Client: How does a small helical binder cover a site that mixes greasy side chains, exposed backbone and charges of both signs? The target is large ribosomal subunit protein uL23, from the Bacteroidota/Chlorobiota group.

Target sequence: MSKRVLIRPYVTEKTTQQMQEGKYSFMCGLDATKTEIRRAVEHRYDGVEVEDVRTQVVPGKRRRQFRDGNMIEGRTSGFKKAIVDLDPDGEQIDFFEGI

Starting 94-residue minibinder: GEDVVEVFADLVFQTFQNADPGEDPVKAVVRVARFFGKKLKDKYGIEVAIEGIERLRERYKSLPPDDPKYREEIKEIVEELEEILEELEEEAEQ

Here is the predicted structure of the unmutated complex.
């Protein structure tokens, strides 16, 4: 049974700065392994070779959310954050490519 | 095209919600918008970058925050995005 491995890029000011060092962050499914993440990234972004994958489970937290014109309080779901290191001399990830 | 503009807006828009408690979320959004805006401009040209920033601005303008804190931050983000647009539009006229 297939599971959701890569959900979306995880973008913050910090992860954006890390892209300049060949480090790319993704929101992944909680069950995704480092091997599955490496393969998924190399499949999604042609020509990319992943050197390393680090992961961190990010637990859900209470925060305000915008829904149907109102701000409500809810708990976010947890996810696995992956940081993928690429060879700085190799092909880099371009989130706009392949659209 | 329209797809890359939406991807840009999606990437940058999440920055406000993802900001850590100790960060200034307005500055974070602006810096990320400038970073990805430059990538759009370099790859697809300045008109696409303008469309991207415009789409992002419209997303923030459409948010209906009831909390005065978020309301003020949204206003600041929109103002900063308008400054970015002015810079890009001036450059495009060159």
């Amino acid at each position: 049974m297939s599971k959701r491995v890569l959900i979306r890029p995880y973008v913050t000011e910090k992860t954006t700065q890390q892209m300049q060092e060949g480090k790319y962050s993704f929101m992944c499914g909680l069950d995704a392994t480092k091997t599955e993440i490496r393969r998924a990234v190399e499949h999604r972004y042609d020509g990319v070779e992943v050197e390393d994958v680090r992961t961190q489970v990010v637990p859900g937290k209470r925060r305000r959310q915008f829904r149907d014109g109102n701000m409500i309080e809810g708990r976010t779901s947890g996810f696995k954050k992956a940081i993928v290191d690429l060879d700085p001399d190799g092909e880099q990830i371009d989130f706009f490519e392949g659209i | 095209g329209e797809d890359v503009v939406e991807v840009f807006a999606d990437l940058v828009f999440q920055t406000f919600q993802n900001a850590d408690p100790g960060e200034d979320p307005v500055k974070a959004v602006v810096r990320v918008a400038r970073f990805f805006g430059k990538k759009l401009k370099d790859k697809y040209g300045i008109e696409v970058a303008i469309e991207g920033i415009e789409r992002l601005r419209e997303r923030y303008k459409s948010l209906p925050p009831d909390d005065p804190k978020y309301r003020e931050e949204i206003k600041e983000i929109v103002e900063e995005l308008e400054e970015i647009l002015e810079e890009l539009e001036e450059e495009a006229e060159q």

Consultant: It has to bury nonpolar surface while leaving polar groups with either partners or water. Every structure and outcome here is computed, and none is measured.

Client: Would the binder swaps V32A/K39Q strengthen its grip?

Consultant: No, the predicted grip weakens. In helix 2, V32 rests against target E13, whereas alanine only grazes target T16. Position 39 is marginal before and after. Binder L11 also loses target V11, though T15 gains contacts there. Lost packing may be the cost, and the starting sequence remains the working design.

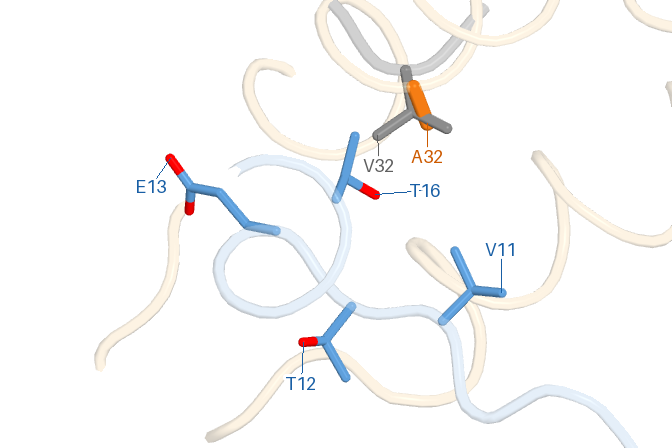
V32A beside target E13 and T16, with old side chains gray, new ones orange and target residues blue. The close-ups each come from a single predicted structure, whose polar contacts are dashed; some don't hold up in repeat predictions, and the text doesn't count them.

Client: Does the R31L/F36L candidate lose affinity?

Consultant: Yes, predicted affinity falls. On helix 2, L31 touches target E13 and T16 but cannot keep arginine's salt bridge to E13. F36 nestles against target M19, F95 and F96, while the smaller leucine just brushes V11 and F96. Either loss could matter.

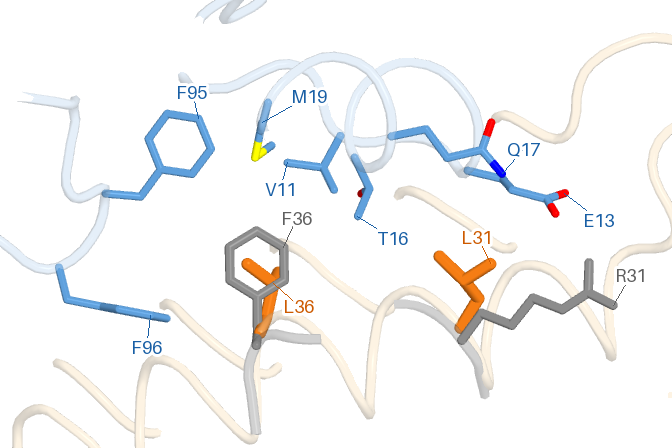
R31L/F36L with target E13, M19, F95 and F96.

Client: Predict the consequence of L11E/Y70W for target engagement.

Consultant: Probably far weaker engagement. L11, in helix 1, sits among target P9, V11, F95 and F96. Glutamate keeps P9 and pairs with target R8, but abandons the other nonpolar partners. That likely outweighs the broader contact W70 makes from helix 4.

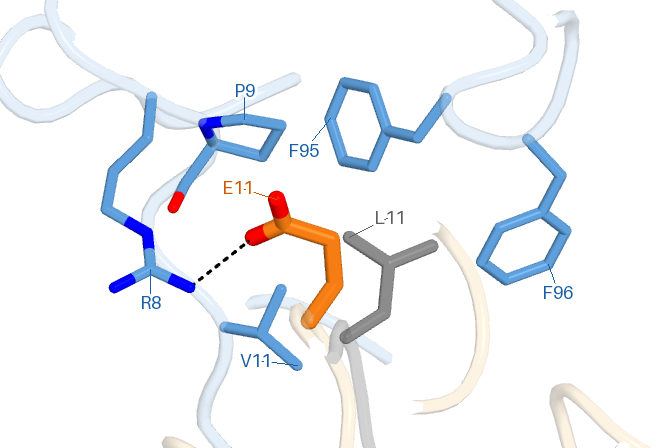
L11E with target R8, P9, V11, F95 and F96.

Client: In which direction does V7L/T15A push binding?

Consultant: Upward in the predictions, so this becomes the working design. In helix 1, L7 meets target F96 and I99 just as valine does. A15 keeps a faint touch on target V11 and sheds those on T12 and E13. Leucine may fit more snugly, but the contacts don't show which swap helps.

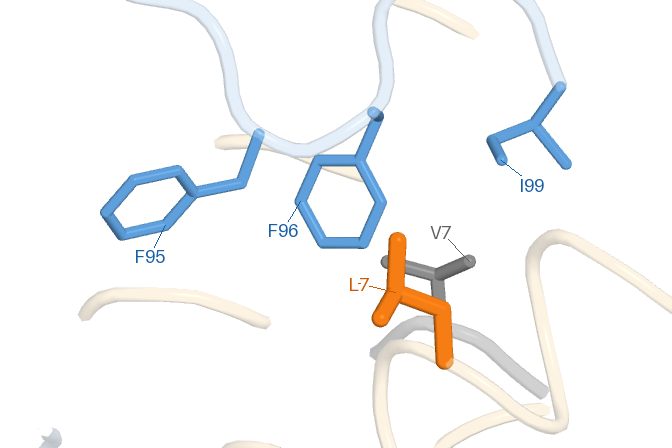
V7L with target F95, F96 and I99.

Client: Tell me if F8A/R31E compromises binding.

Consultant: Yes, modelled binding suffers. A8 still reaches target F96 from helix 1, with much less surface to offer. E31 hydrogen-bonds to target Q17, but puts a negative charge beside target E13 where arginine forms a salt bridge. Binder K27 picks up that pairing, and the two swaps' effects can't be separated.

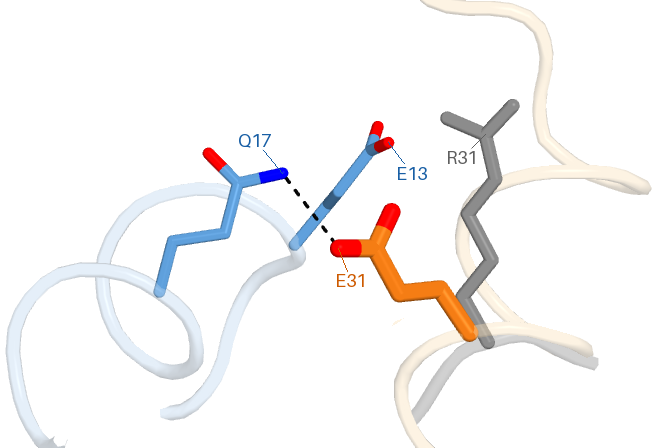
R31E with target E13 and Q17.

Client: If the working design acquires L11H/S62V, which way would binding move?

Consultant: Downward, most likely. H11 touches target F95 and hydrogen-bonds to its backbone, but gives up leucine's contacts with P9, V11 and F96. Position 62, in helix 3, has no lasting contact either way, so I suspect the polar ring suits this greasy patch poorly.

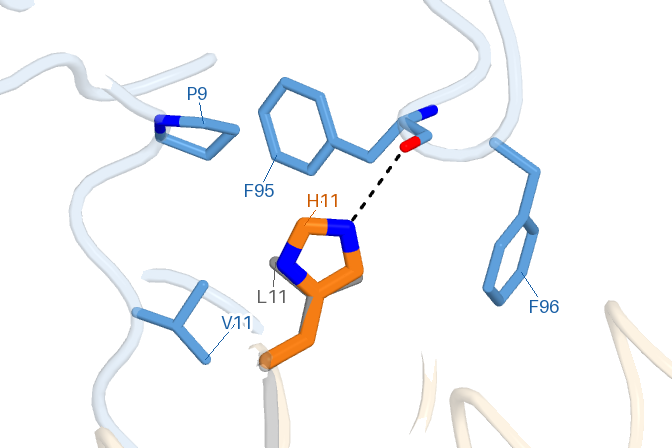
L11H with target P9, V11, F95 and F96.

Client: Would D3Q/F36K tighten the grip?

Consultant: No, the computed grip is far weaker. Q3 settles against target I99 from helix 1, but K36 trades target M19, F95 and F96 for V11. Putting a charge in place of a ring among nonpolar neighbors is probably costly, despite new polar contacts elsewhere.

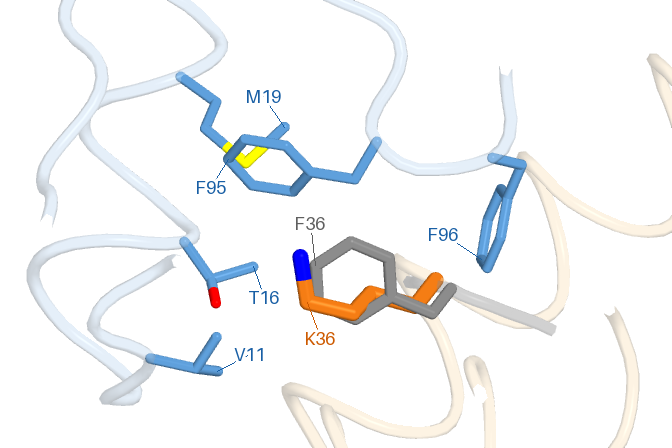
F36K with target V11, M19, F95 and F96.

Client: Does P64I/Y70E lose affinity?

Consultant: No, predicted affinity is preserved. In the working design, neither loop position 64 nor helix 4 position 70 holds the target steadily, and the replacements don't either. With no gain, the swaps aren't kept.

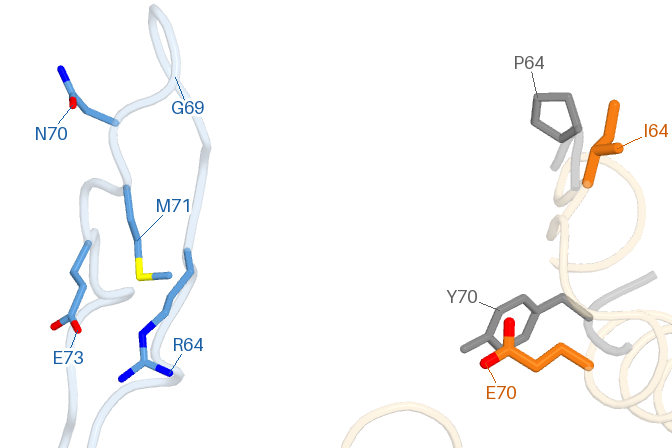
P64I/Y70E with target R64, G69, N70 and M71.

Client: What do you predict for engagement with Q14H/R31K?

Consultant: Probably weaker engagement. From helix 1, Q14 hydrogen-bonds to the backbone of target P9 and V11; histidine loses those bonds and leans on target R8. K31 preserves the salt bridge to target E13, which points to glutamine's amide, both donor and acceptor, as the likelier loss.

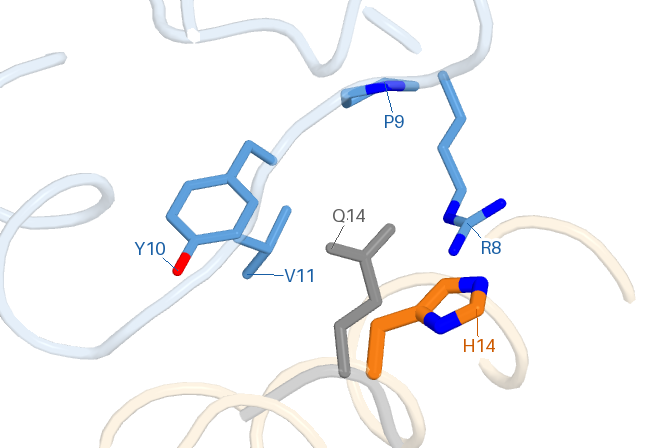
Q14H with target R8, P9 and V11.

Client: In which direction does F16L/F36H push binding?

Consultant: Sharply downward, by prediction. Position 16 in helix 1 makes no stable contact in either version. H36 retains target M19 and F95 and hydrogen-bonds to T16, but loses F96. A ring alone seems insufficient when it is smaller and more polar.

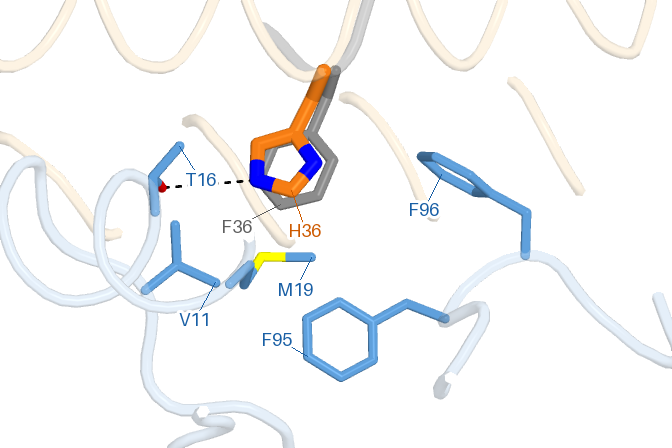
F36H with target T16, M19, F95 and F96.

Client: Tell me if G1S/K27R compromises binding.

Consultant: It doesn't; predicted binding strengthens, and both swaps join the working design. K27 in helix 2 has no steady partner, whereas arginine lies against target E13 and forms a salt bridge, alongside binder R31. Position 1 stays uninvolved, so arginine is the plausible contributor, though it isn't tested alone.

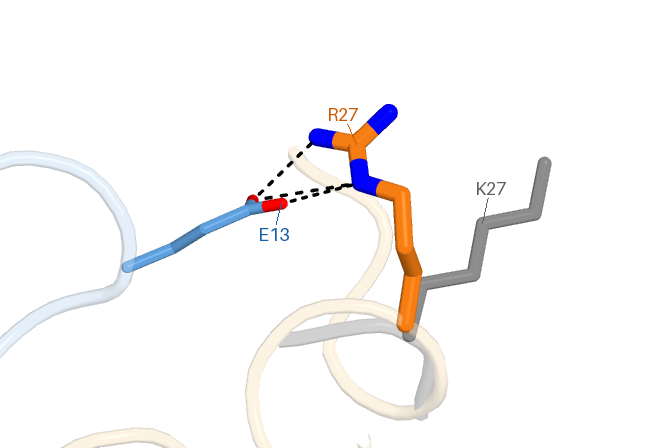
K27R with target E13.

Client: Suppose the working design acquires F35Y/F36M. Where would binding move?

Consultant: Downward, most likely. In helix 2, Y35 keeps phenylalanine's contacts with target T16, M19 and Q20. M36 holds target M19 and F95 but exchanges F96 for V11. Methionine is nonpolar, yet its flexible chain may be a poor substitute for a broad, flat ring.

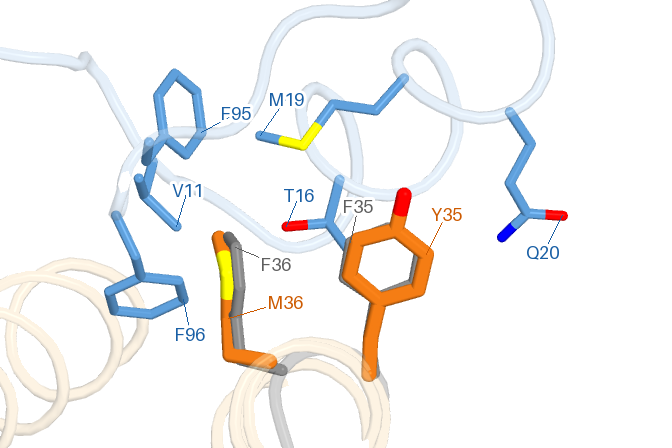
F35Y/F36M with target T16, M19, Q20, F95 and F96.

Client: Would L7H/L11G strengthen the grip?

Consultant: No, the predicted grip weakens greatly. H7 keeps target I99 but loses F96, and G11 retains only a glancing contact with target V11. Helix 1 thus surrenders much of its nonpolar face, and glycine may also loosen the helix itself.

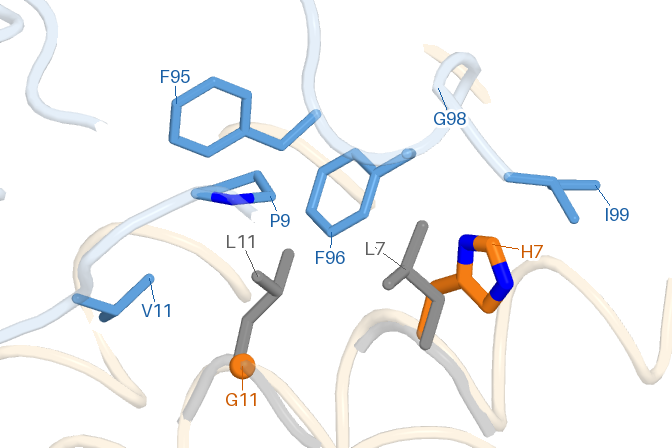
L7H/L11G with target P9, V11, F95, F96 and I99.

Client: Does the F16W/D66W candidate lose affinity?

Consultant: No, computed affinity holds. In the current working design, F16 lies against target R64 and M71; tryptophan keeps both but loses a backbone hydrogen bond to R64. In the loop, W66 turns a faint contact with target N70 into packing and a hydrogen bond. The added bulk brings no net gain and isn't kept.

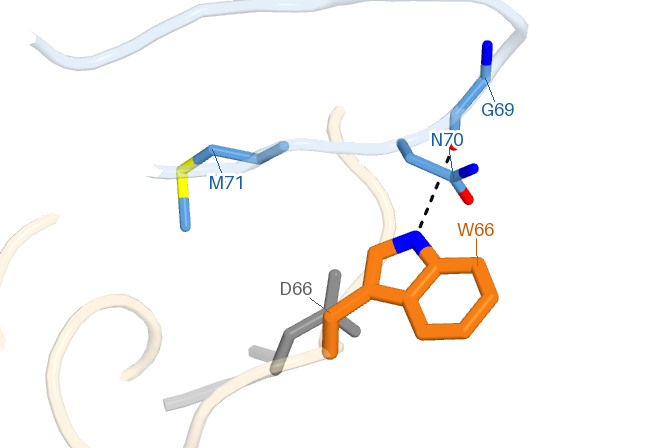
D66W with target G69, N70 and M71.

Client: Predict what F16Y/E73D does to engagement.

Consultant: Probably no change, so the working design stands. Y16 loses hold of target R64 and M71, and shortening binder E73 in helix 4 removes its salt bridge to target R64. These contacts apparently contribute little.

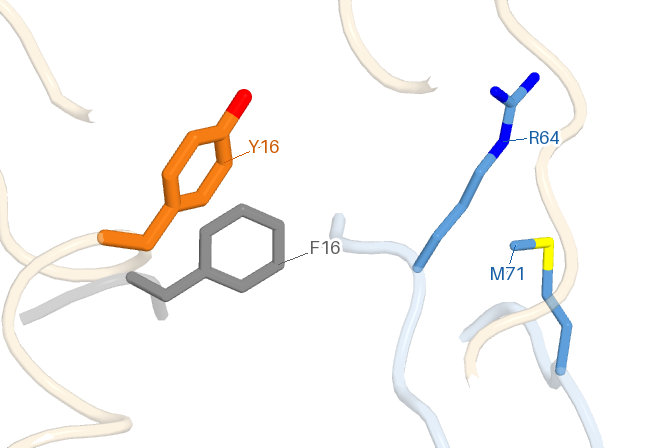
F16Y with target R64 and M71.

Client: Which way does L11A/Q14E push binding?

Consultant: Steeply downward in the predictions. Of leucine's nonpolar partners, A11 only skims target V11. E14 forms a salt bridge with target R8 but loses glutamine's backbone bonds to P9 and V11. The new charge pair seems unable to repay both losses.

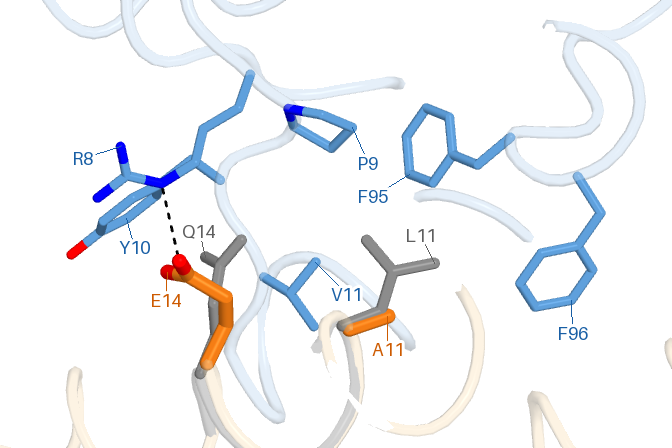
L11A/Q14E with target R8, P9, V11, F95 and F96.

Client: Tell me if L11I/A28N compromises binding.

Consultant: Yes, binding is expected to weaken. I11 keeps target P9, V11 and F95 but misses F96. In helix 2, A28 hardly reaches target E13, while asparagine bonds to its backbone and touches T12. Binder Q14 also loses its bonds to the target backbone, so either swap may disturb how helix 1 sits.

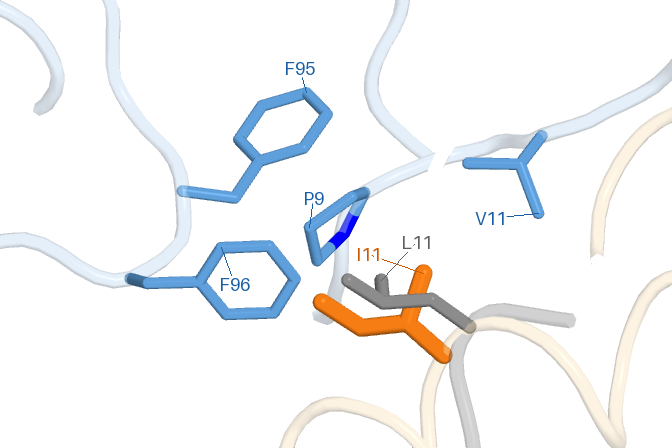
L11I with target P9, V11, F95 and F96.

Client: If the working design acquires F16W/R31E, where would binding go?

Consultant: Probably nowhere, and neither swap is kept. W16 preserves the contacts with target R64 and M71. E31 still touches target E13 but loses the salt bridge. The earlier R31E candidate carries F8A and lacks R27, so either F8A explains that drop or R27 now cushions the loss, or perhaps both.

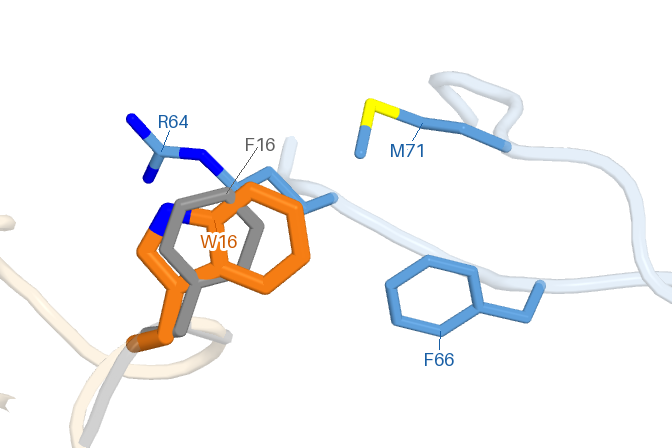
F16W with target R64, F66 and M71.

Client: Would L7V/F8Y strengthen the grip?

Consultant: No, predicted binding stays roughly level, and the working design is unchanged. V7 still meets target F96 and I99, and Y8 meets F96 as phenylalanine does. This cautions against crediting leucine alone for the V7L/T15A gain.

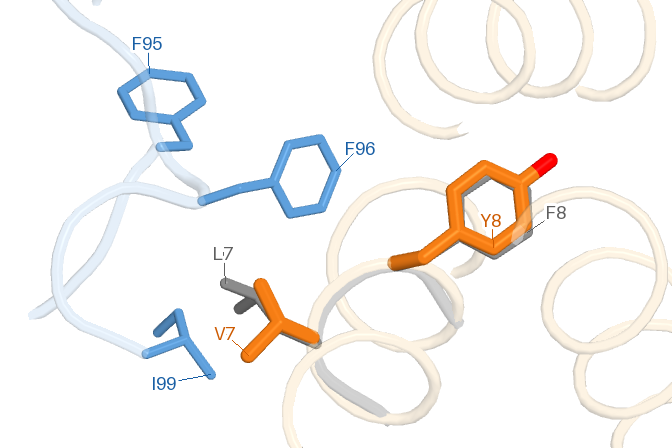
L7V/F8Y with target F95, F96 and I99.

Client: Which design comes out best overall?

Consultant: The one carrying G1S/V7L/T15A/K27R. It is predicted to bind better than the start, with a confidently modelled interface.

Final sequence: SEDVVELFADLVFQAFQNADPGEDPVRAVVRVARFFGKKLKDKYGIEVAIEGIERLRERYKSLPPDDPKYREEIKEIVEELEEILEELEEEAEQ

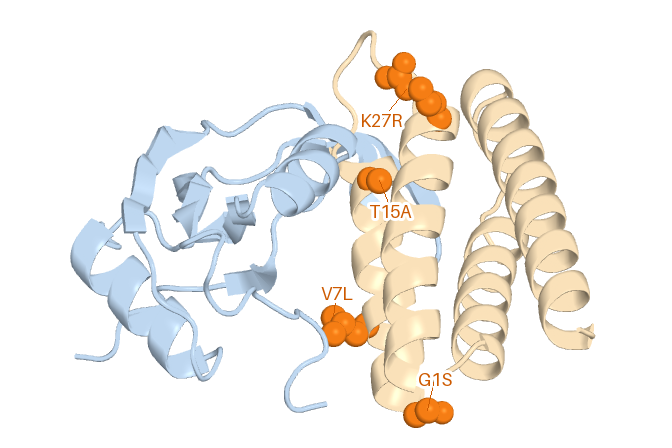
The final complex, with the target pale blue, the binder pale orange and side chains that differ from the start as orange spheres.

Client: What does this target want from a binder?

Consultant: The predictions favor a close nonpolar fit around target F95 and F96, centered on binder L11 and F36. Around them sit leucine or valine at 7 and aromatic rings at 8 and 35. They also favor glutamine at 14, bonding to the backbone of target P9 and V11, and arginine at 27 beside target E13. With R27 present, binder R31 appears less essential. Binder positions 16, 64, 66, 70 and 73 tolerate some change without benefit.

Avoid charge, polarity or shrinkage at 11 and 36, and avoid trading the backbone bonds of Q14 for contact with target R8. Even the candidates with isoleucine at 11 or methionine at 36 fare worse. The swaps come in pairs, so individual roles remain inferences, but every replacement at those two positions loosens or loses contact with target F96 and accompanies weaker predicted binding.